Scientist: The target is a ketosteroid isomerase-like protein from Actinomycetes, with this sequence: MAERPEDVAPVFADRFNSGDPAAVAELYEEGAVFVPSPGTPLTGADAHAANARFMALGLPIKVAPRHVYTSGDLALLIVDWVIEGEAAEGPVRVEGTATDVARRGPDGRWRYVLDNPSGTAASGA

The starting design is a 92-residue minibinder: NAFRAFARFSARVLNEIAAELARLGDDEPLRRVNDRRRRLARAFPGLDPDEPNPNPGRPTYTIPASDLDWPQFVHLTEAVVLIREMLAYLRQ

Computed backbone of the complex, before any changes:
Amino acid sequence: MAERPEDVAPVFADRFNSGDPAAVAELYEEGAVFVPSPGTPLTGADAHAANARFMALGLPIKVAPRHVYTSGDLALLIVDWVIEGEAAEGPVRVEGTATDVARRGPDGRWRYVLDNPSGTAASGA
Amino acid sequence: NAFRAFARFSARVLNEIAAELARLGDDEPLRRVNDRRRRLARAFPGLDPDEPNPNPGRPTYTIPASDLDWPQFVHLTEAVVLIREMLAYLRQ
Repeated sequence: MAERPEDVAPVFADRFNSGDPAAVAELYEEGAVFVPSPGTPLTGADAHAANARFMALGLPIKVAPRHVYTSGDLALLIVDWVIEGEAAEGPVRVEGTATDVARRGPDGRWRYVLDNPSGTAASGA
Repeated sequence: NAFRAFARFSARVLNEIAAELARLGDDEPLRRVNDRRRRLARAFPGLDPDEPNPNPGRPTYTIPASDLDWPQFVHLTEAVVLIREMLAYLRQ
């Protein structure tokens, strides 16, 4: 689990790359919002299923926290990310800059409240 | 855009897999692949799997997160997973 707000993205990447959706789901608060594409906020089972779908690509993610802004028990995470590797179709790279919110729980551990991999991207034209 | 280009190539690979499964007489896997082919075609209207790839070598498909459309991504990821499964199956 993430002991500091800057640890949330690296821990997520490690668990994502292990291919264990349950381990990834532990990094999210109950009711956390996941936005798999601009304008599509999901919660609950739908959010976890959407996250698992990114994992199902079978390609590793790399993350680079750009900024971590903490106010009390809340942190804004600005994180560059890349999912990249070899698909049967050829080399593929999916990339973005996430704008996420994490919160420190009663156990001192930081979890996603909002996971927005598209960041400031507008909905498609 | 690279998102559609990746989907087009996935559709082409599925077509090639379907042809091989048909040649082998493997009816159940063929049914699964053909169902995926239909769903992918509906999700990406006007997608022509035979259209030449603009980068005919071994192109890198760089897809910014801003290009993702969730319903299309759902069907594309299902295609990617099935392609991986079928290529492993055909290697047996």

Where does it sit on the target?

Colleague: Every structure and binding effect here is computed, not measured. The site includes a target helix carrying Arg53, Phe54 and Leu57, a strand from Pro91 to Gly96, and loops around Pro36 and Glu89. The binder pairs its own strand with that strand, lays its third helix against the target helix, and meets the Glu89 loop with its first helix.

Scientist: Does combining T62W, F73W and V80Y raise, lower or preserve binding?

Colleague: It preserves predicted binding, so the start remains the working design. On the binder's strand, Trp62 keeps threonine's contact with target Arg93 and adds Glu95. In the third helix, Trp73 meets target Phe54 and Leu57 as phenylalanine does. Tyr80 keeps valine's contact with target Leu57, hydrogen-bonds to its backbone and reaches Ala87, while binder Thr77 loses Leu57. The larger rings seem to fit without net benefit.

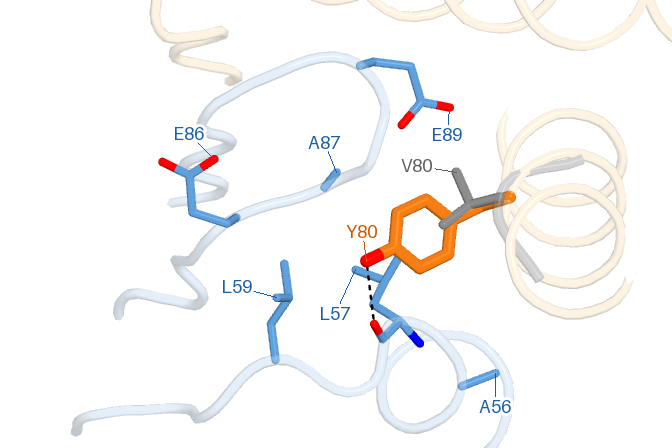
V80Y near target Leu57 and Ala87, with the old side chain gray, the new one orange and target residues blue. Dashes in these pictures mark polar contacts in a single prediction; the text follows the consensus of the predictions, so the two can differ.

Scientist: Does binding survive F6N intact?

Colleague: No, it is predicted to weaken greatly. Phe6, in the binder's first helix, rests against target Ala87, Glu89 and Val92. The asparagine candidate cannot be placed reliably, perhaps because a small polar amide cannot cover that largely nonpolar patch.

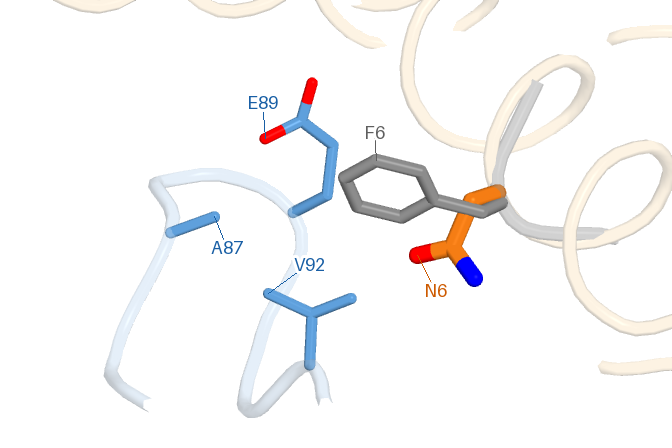
F6N overlaid on the earlier pose, beside target Ala87, Glu89 and Val92.

Scientist: What happens to binding with R58M, E78Q and R84Y?

Colleague: It likely falls sharply, and the modelled placement becomes uncertain. In the working design, loop residue Arg58 forms a salt bridge with target Glu86. From the third helix, Glu78 pairs with target Arg53, and Arg84 hydrogen-bonds to the target backbone at Ala56 and Leu57. All three charges go together, so no single substitution takes the blame.

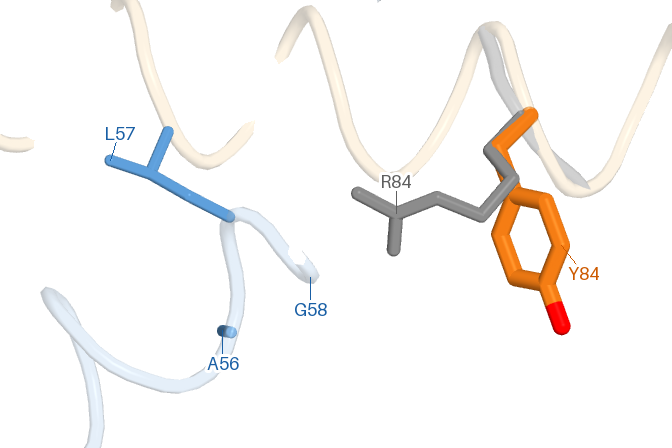
R84Y overlaid on the earlier pose, beside target Ala56, Leu57 and Gly58.

Scientist: Which way does S66I shift affinity?

Colleague: Steeply downward, by prediction. Binder Ser66 lies in a loop and only grazes target Pro38 and Ala121, yet isoleucine leaves no dependable arrangement. Those light contacts don't explain the loss.

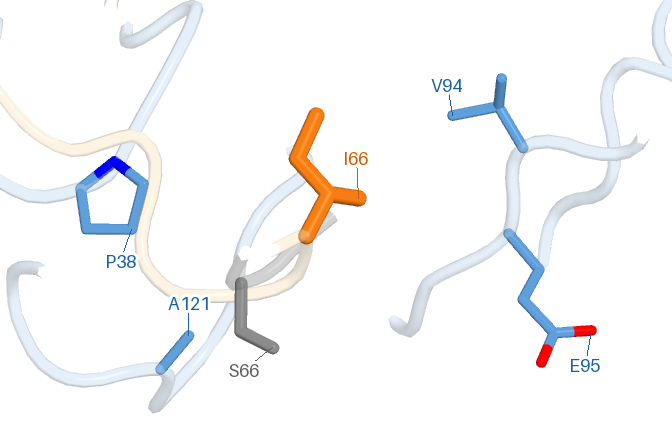
S66I overlaid on the earlier pose, near target Pro38 and Ala121.

Scientist: Do F6M, R58V and I83N give the target a stronger partner than the working design?

Colleague: No, a much weaker one is expected, with no clear docking position. The binder gives up the Phe6 ring and Arg58's salt bridge, while third-helix Ile83, which brushes target Ala88 and Glu89, turns polar. Losing the ring could matter, as with F6N, but its effect isn't isolated.

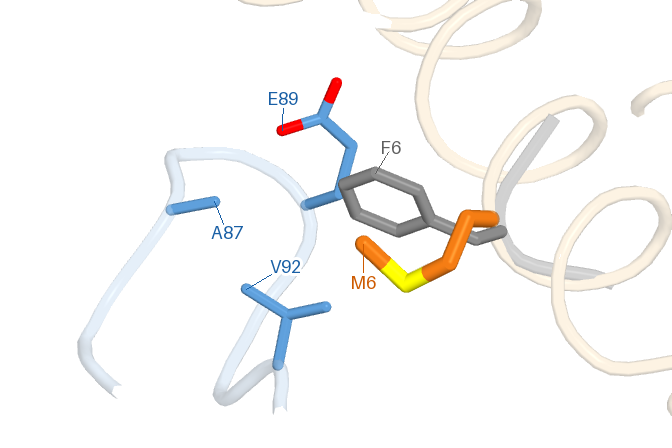
F6M overlaid on the earlier pose, beside target Ala87, Glu89 and Val92.

Scientist: Tighter or looser after T62V?

Colleague: Neither, really, in the prediction, so Thr62 stays. Both similarly shaped side chains lean from the binder's strand onto target Arg93, suggesting the hydroxyl is dispensable. Binder Arg58 also loses target Glu86 and Pro91 without evident cost.

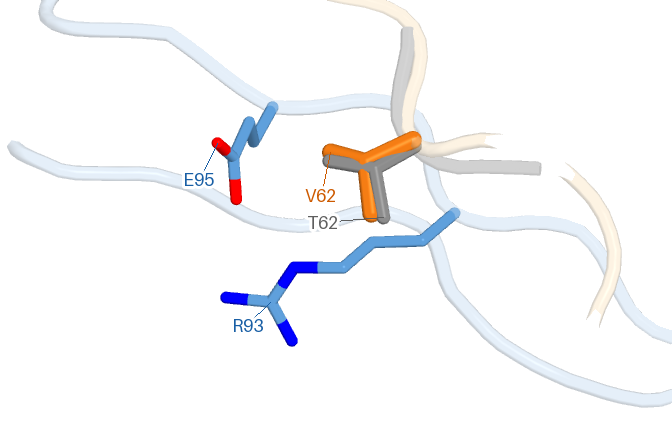
T62V beside target Arg93 and Glu95.

Scientist: Does W70E raise, lower or preserve binding?

Colleague: It lowers predicted binding severely. Trp70, in the binder's third helix, spreads across target Pro36, Thr40, Ala50 and Arg53, with a backbone hydrogen bond to Ser37. Glutamate yields no trustworthy complex, plausibly because a small charged group cannot replace that broad aromatic surface.

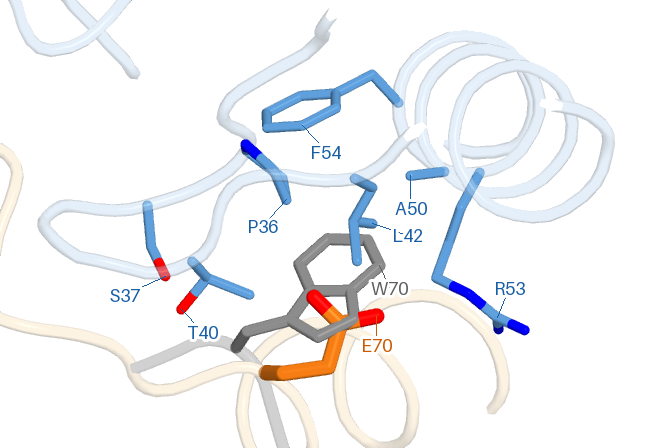
W70E overlaid on the earlier pose, among target Pro36, Thr40, Ala50 and Arg53.

Scientist: Does binding come through I63Y, V74D and T77D intact?

Colleague: No, it is expected to weaken drastically, and the new contacts are uncertain. Binder Ile63 pairs its backbone with target Arg93 and Glu95 and rests on Val94. In the third helix, Val74 and Thr77 both touch and hydrogen-bond to target Arg53, and Thr77 also meets Leu57. Aspartates might seem suited to an arginine, but they are costly to bury and poor helix formers. Tyrosine might also crowd the strand.

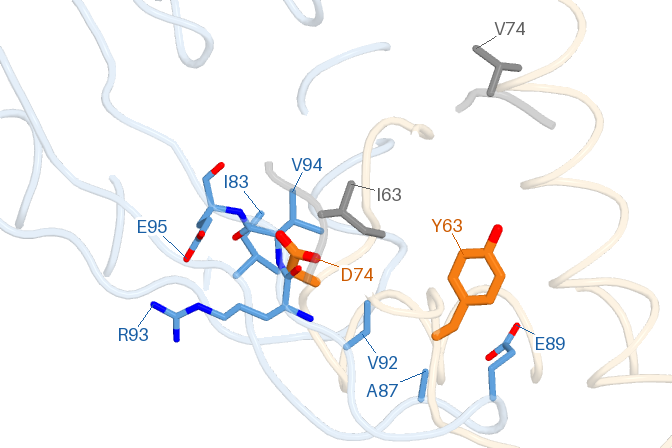
I63Y and V74D overlaid on the earlier pose, with target Arg93, Val94 and Glu95.

Scientist: What happens with I63W alone?

Colleague: Binding likely drops a long way, with no settled fit. Isoleucine is branched near the backbone, which suits a strand, and compact against target Val94. A bulky ring may disrupt the backbone pairing, which would fit the tyrosine candidate too.

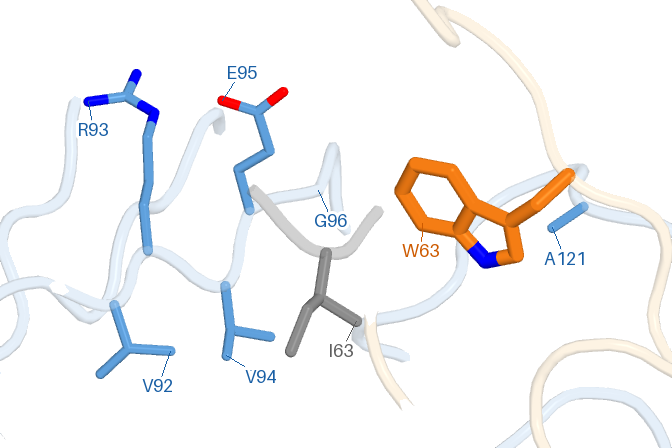
I63W overlaid on the earlier pose, beside target Arg93, Val94 and Glu95.

Scientist: Predict the direction for I63D, P64N and V80R.

Colleague: Downward; affinity likely drops heavily, and no convincing complex emerges. Aspartate removes the binder's nonpolar partner for target Val94. Binder Pro64 only skims target Glu95 but may stiffen the strand, and Arg80 puts a charge where valine meets target Leu57. Any of these could contribute.

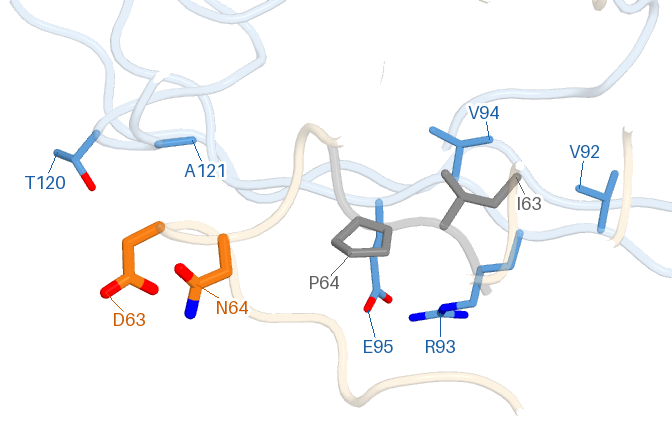
I63D and P64N overlaid on the earlier pose, near target Val94 and Glu95.

Scientist: Would S10T, Y61G and W70I make a stronger partner?

Colleague: No, a far weaker one is predicted, with its position unresolved. First-helix Ser10 hydrogen-bonds to target Glu89, while binder Tyr61 covers target Val92 and pairs its backbone with Pro91 and Arg93. Threonine adds bulk, glycine may loosen the strand, and isoleucine offers less surface than Trp70. Their effects can't be separated.

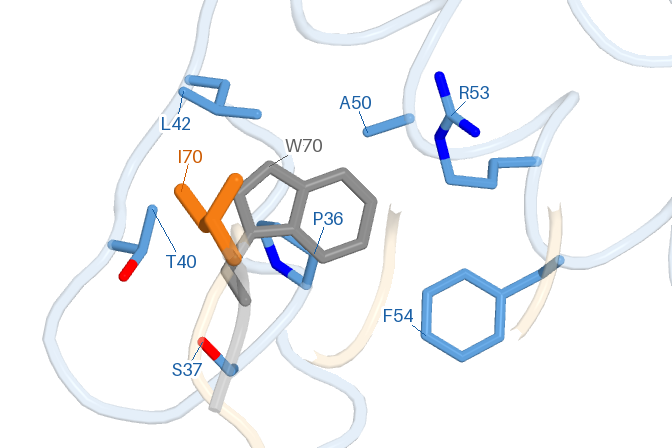
W70I overlaid on the earlier pose, among target Pro36, Ala50 and Arg53.

Scientist: Tighter or looser with V74G?

Colleague: Tighter, as modelled, and this becomes the working design. Binder Val74 rests on target Arg53 with a backbone hydrogen bond, whereas glycine hardly reaches it. However, binder Trp70 gains a backbone hydrogen bond to Arg53 and contact with target Phe54, and binder Phe73 now meets Arg53. Removing the side chain may let these neighbours settle closer, outweighing the loss of binder Glu78's salt bridge.

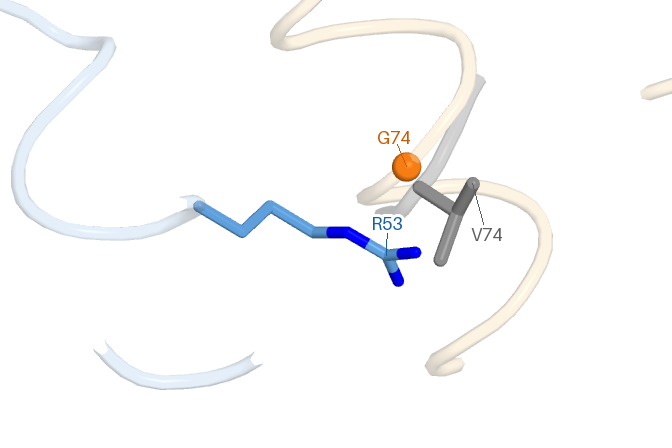
V74G beside target Arg53.

Scientist: Is binding raised, lowered or preserved by R84E?

Colleague: Greatly lowered, according to the prediction, with no reliable placement. Binder Arg84 hydrogen-bonds to the backbone of target Ala56 and Leu57, at the end of their helix. Carbonyl oxygens exposed at a helix end favor a positive donor, so glutamate probably replaces attraction with repulsion.

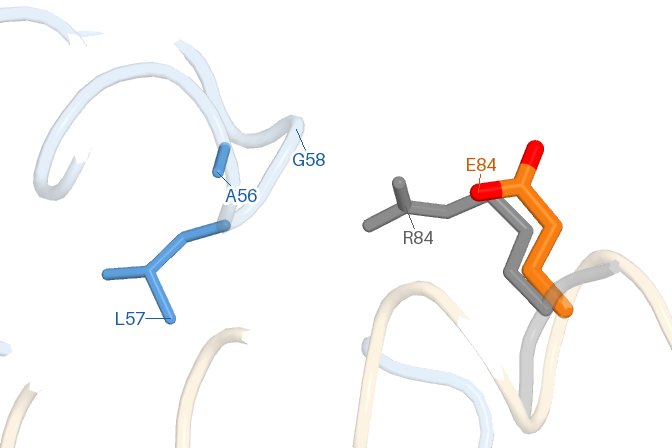
R84E overlaid on the earlier pose, beside target Ala56, Leu57 and Gly58.

Scientist: Does binding survive S10E intact?

Colleague: No, computed binding weakens. Binder Ser10's hydrogen bond to target Glu89 disappears, and Glu10 merely brushes target Ala87 and Ala88. Binder Phe6 and Ile83 also lose Glu89, suggesting that the two carboxylates repel each other.

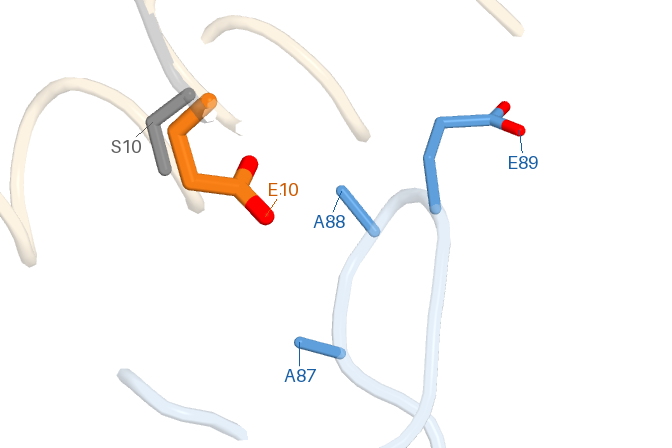
S10E near target Ala87, Ala88 and Glu89.

Scientist: What happens to binding in the Y61V candidate?

Colleague: It likely goes down. Binder Tyr61's contact with target Val92 and its backbone bonds to Pro91 and Arg93 give way to a faint touch on Arg93. Valine generally suits strands, so the ring itself may help hold this pairing in place.

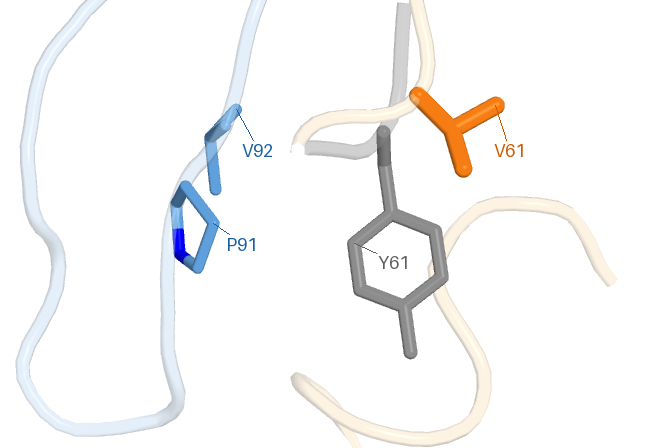
Y61V beside target Pro91 and Val92.

Scientist: In which direction do F9Q, W70Y and G74V move affinity?

Colleague: Upward; affinity likely rises a great deal, and all three enter the working design. In the first helix, Gln9 lies against target Glu89 as phenylalanine does, and an amide may suit that charged neighbour better. Binder Tyr70 keeps target Pro36 and Ala50, trades Arg53 and Phe54 for Leu42, and moves its backbone hydrogen bond from Arg53 to Ser37.

Binder Val74 regains its contacts with Arg53, and Glu78's salt bridge returns. Binder Ala65 adds target Ser118, while Thr62 loses target Glu95 and Val80 loses target Leu57. Since glycine outperforms valine earlier, the preference at 74 may depend on its neighbours, but no substitution is isolated here.

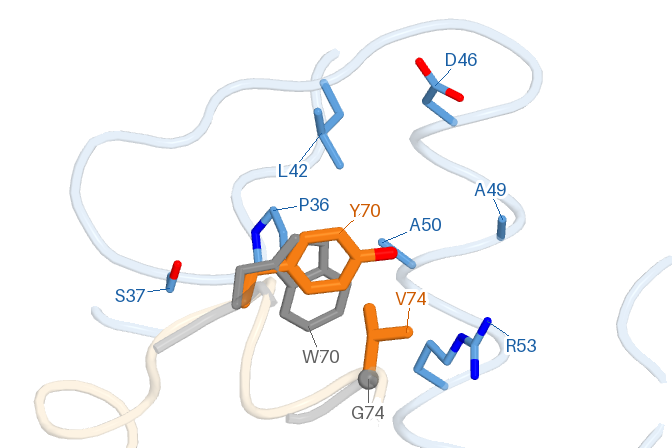
W70Y and G74V among target Pro36, Ser37, Leu42, Ala50 and Arg53.

Scientist: Do F6Y, S10N and R84K give a stronger partner than that?

Colleague: No, a much weaker one is predicted. Binder Tyr6 keeps target Val92 but loses Ala87 and Glu89, and Asn10 has no steady contact to replace serine's hydrogen bond. Lys84 still bonds to the backbone of target Leu57. Binder Tyr70 gains target Arg53, but Thr60, Val81 and Ile83 lose target Val92, Ala56 and Glu89, respectively. A poorer grip on the Glu89 loop is a plausible cause.

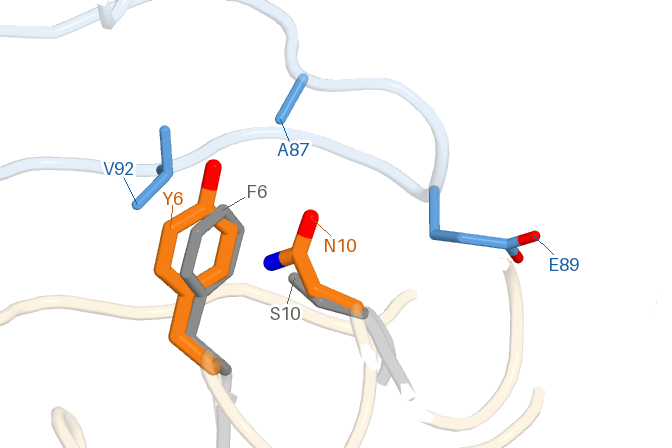
F6Y and S10N near target Ala87, Glu89 and Val92.

Scientist: Which candidate is best overall?

Colleague: The one from F9Q, W70Y and G74V. With Val74 restored, it differs from the start only by F9Q and W70Y, yet its predicted binding is far better and its interface is confidently modelled. Its sequence is: NAFRAFARQSARVLNEIAAELARLGDDEPLRRVNDRRRRLARAFPGLDPDEPNPNPGRPTYTIPASDLDYPQFVHLTEAVVLIREMLAYLRQ

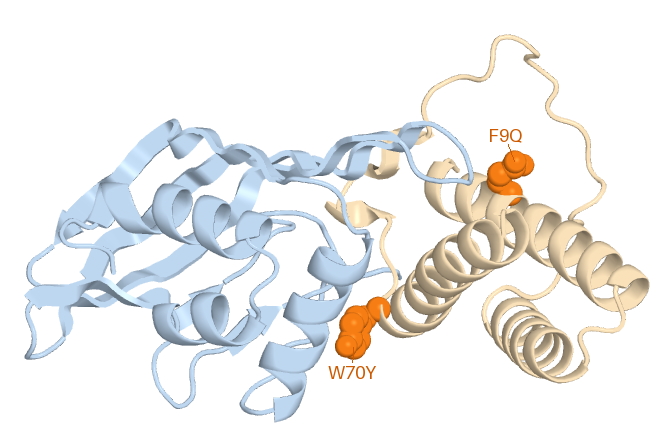
The whole final complex, with the target pale blue, the binder pale orange and side chains differing from the start as orange spheres.

Scientist: So what does this target want from a binder?

Colleague: The predictions favor a binder strand paired with target Pro91 to Glu95, carrying aromatic Tyr61 and compact, nonpolar Ile63. Position 62 is more tolerant. At the target's Glu89 loop, they favor phenylalanine at binder position 6 and a small hydrogen-bond donor at 10.

Along the target helix, they favor aromatics at binder positions 70 and 73 and a positive donor such as Arg84. The best combination has Tyr70 together with Gln9, while Val74 and Glu78 engage target Arg53.

They argue against acidic side chains at binder positions 10, 70 and 84, asparagine at 6, valine at 61, bulky rings at 63 and isoleucine at 66.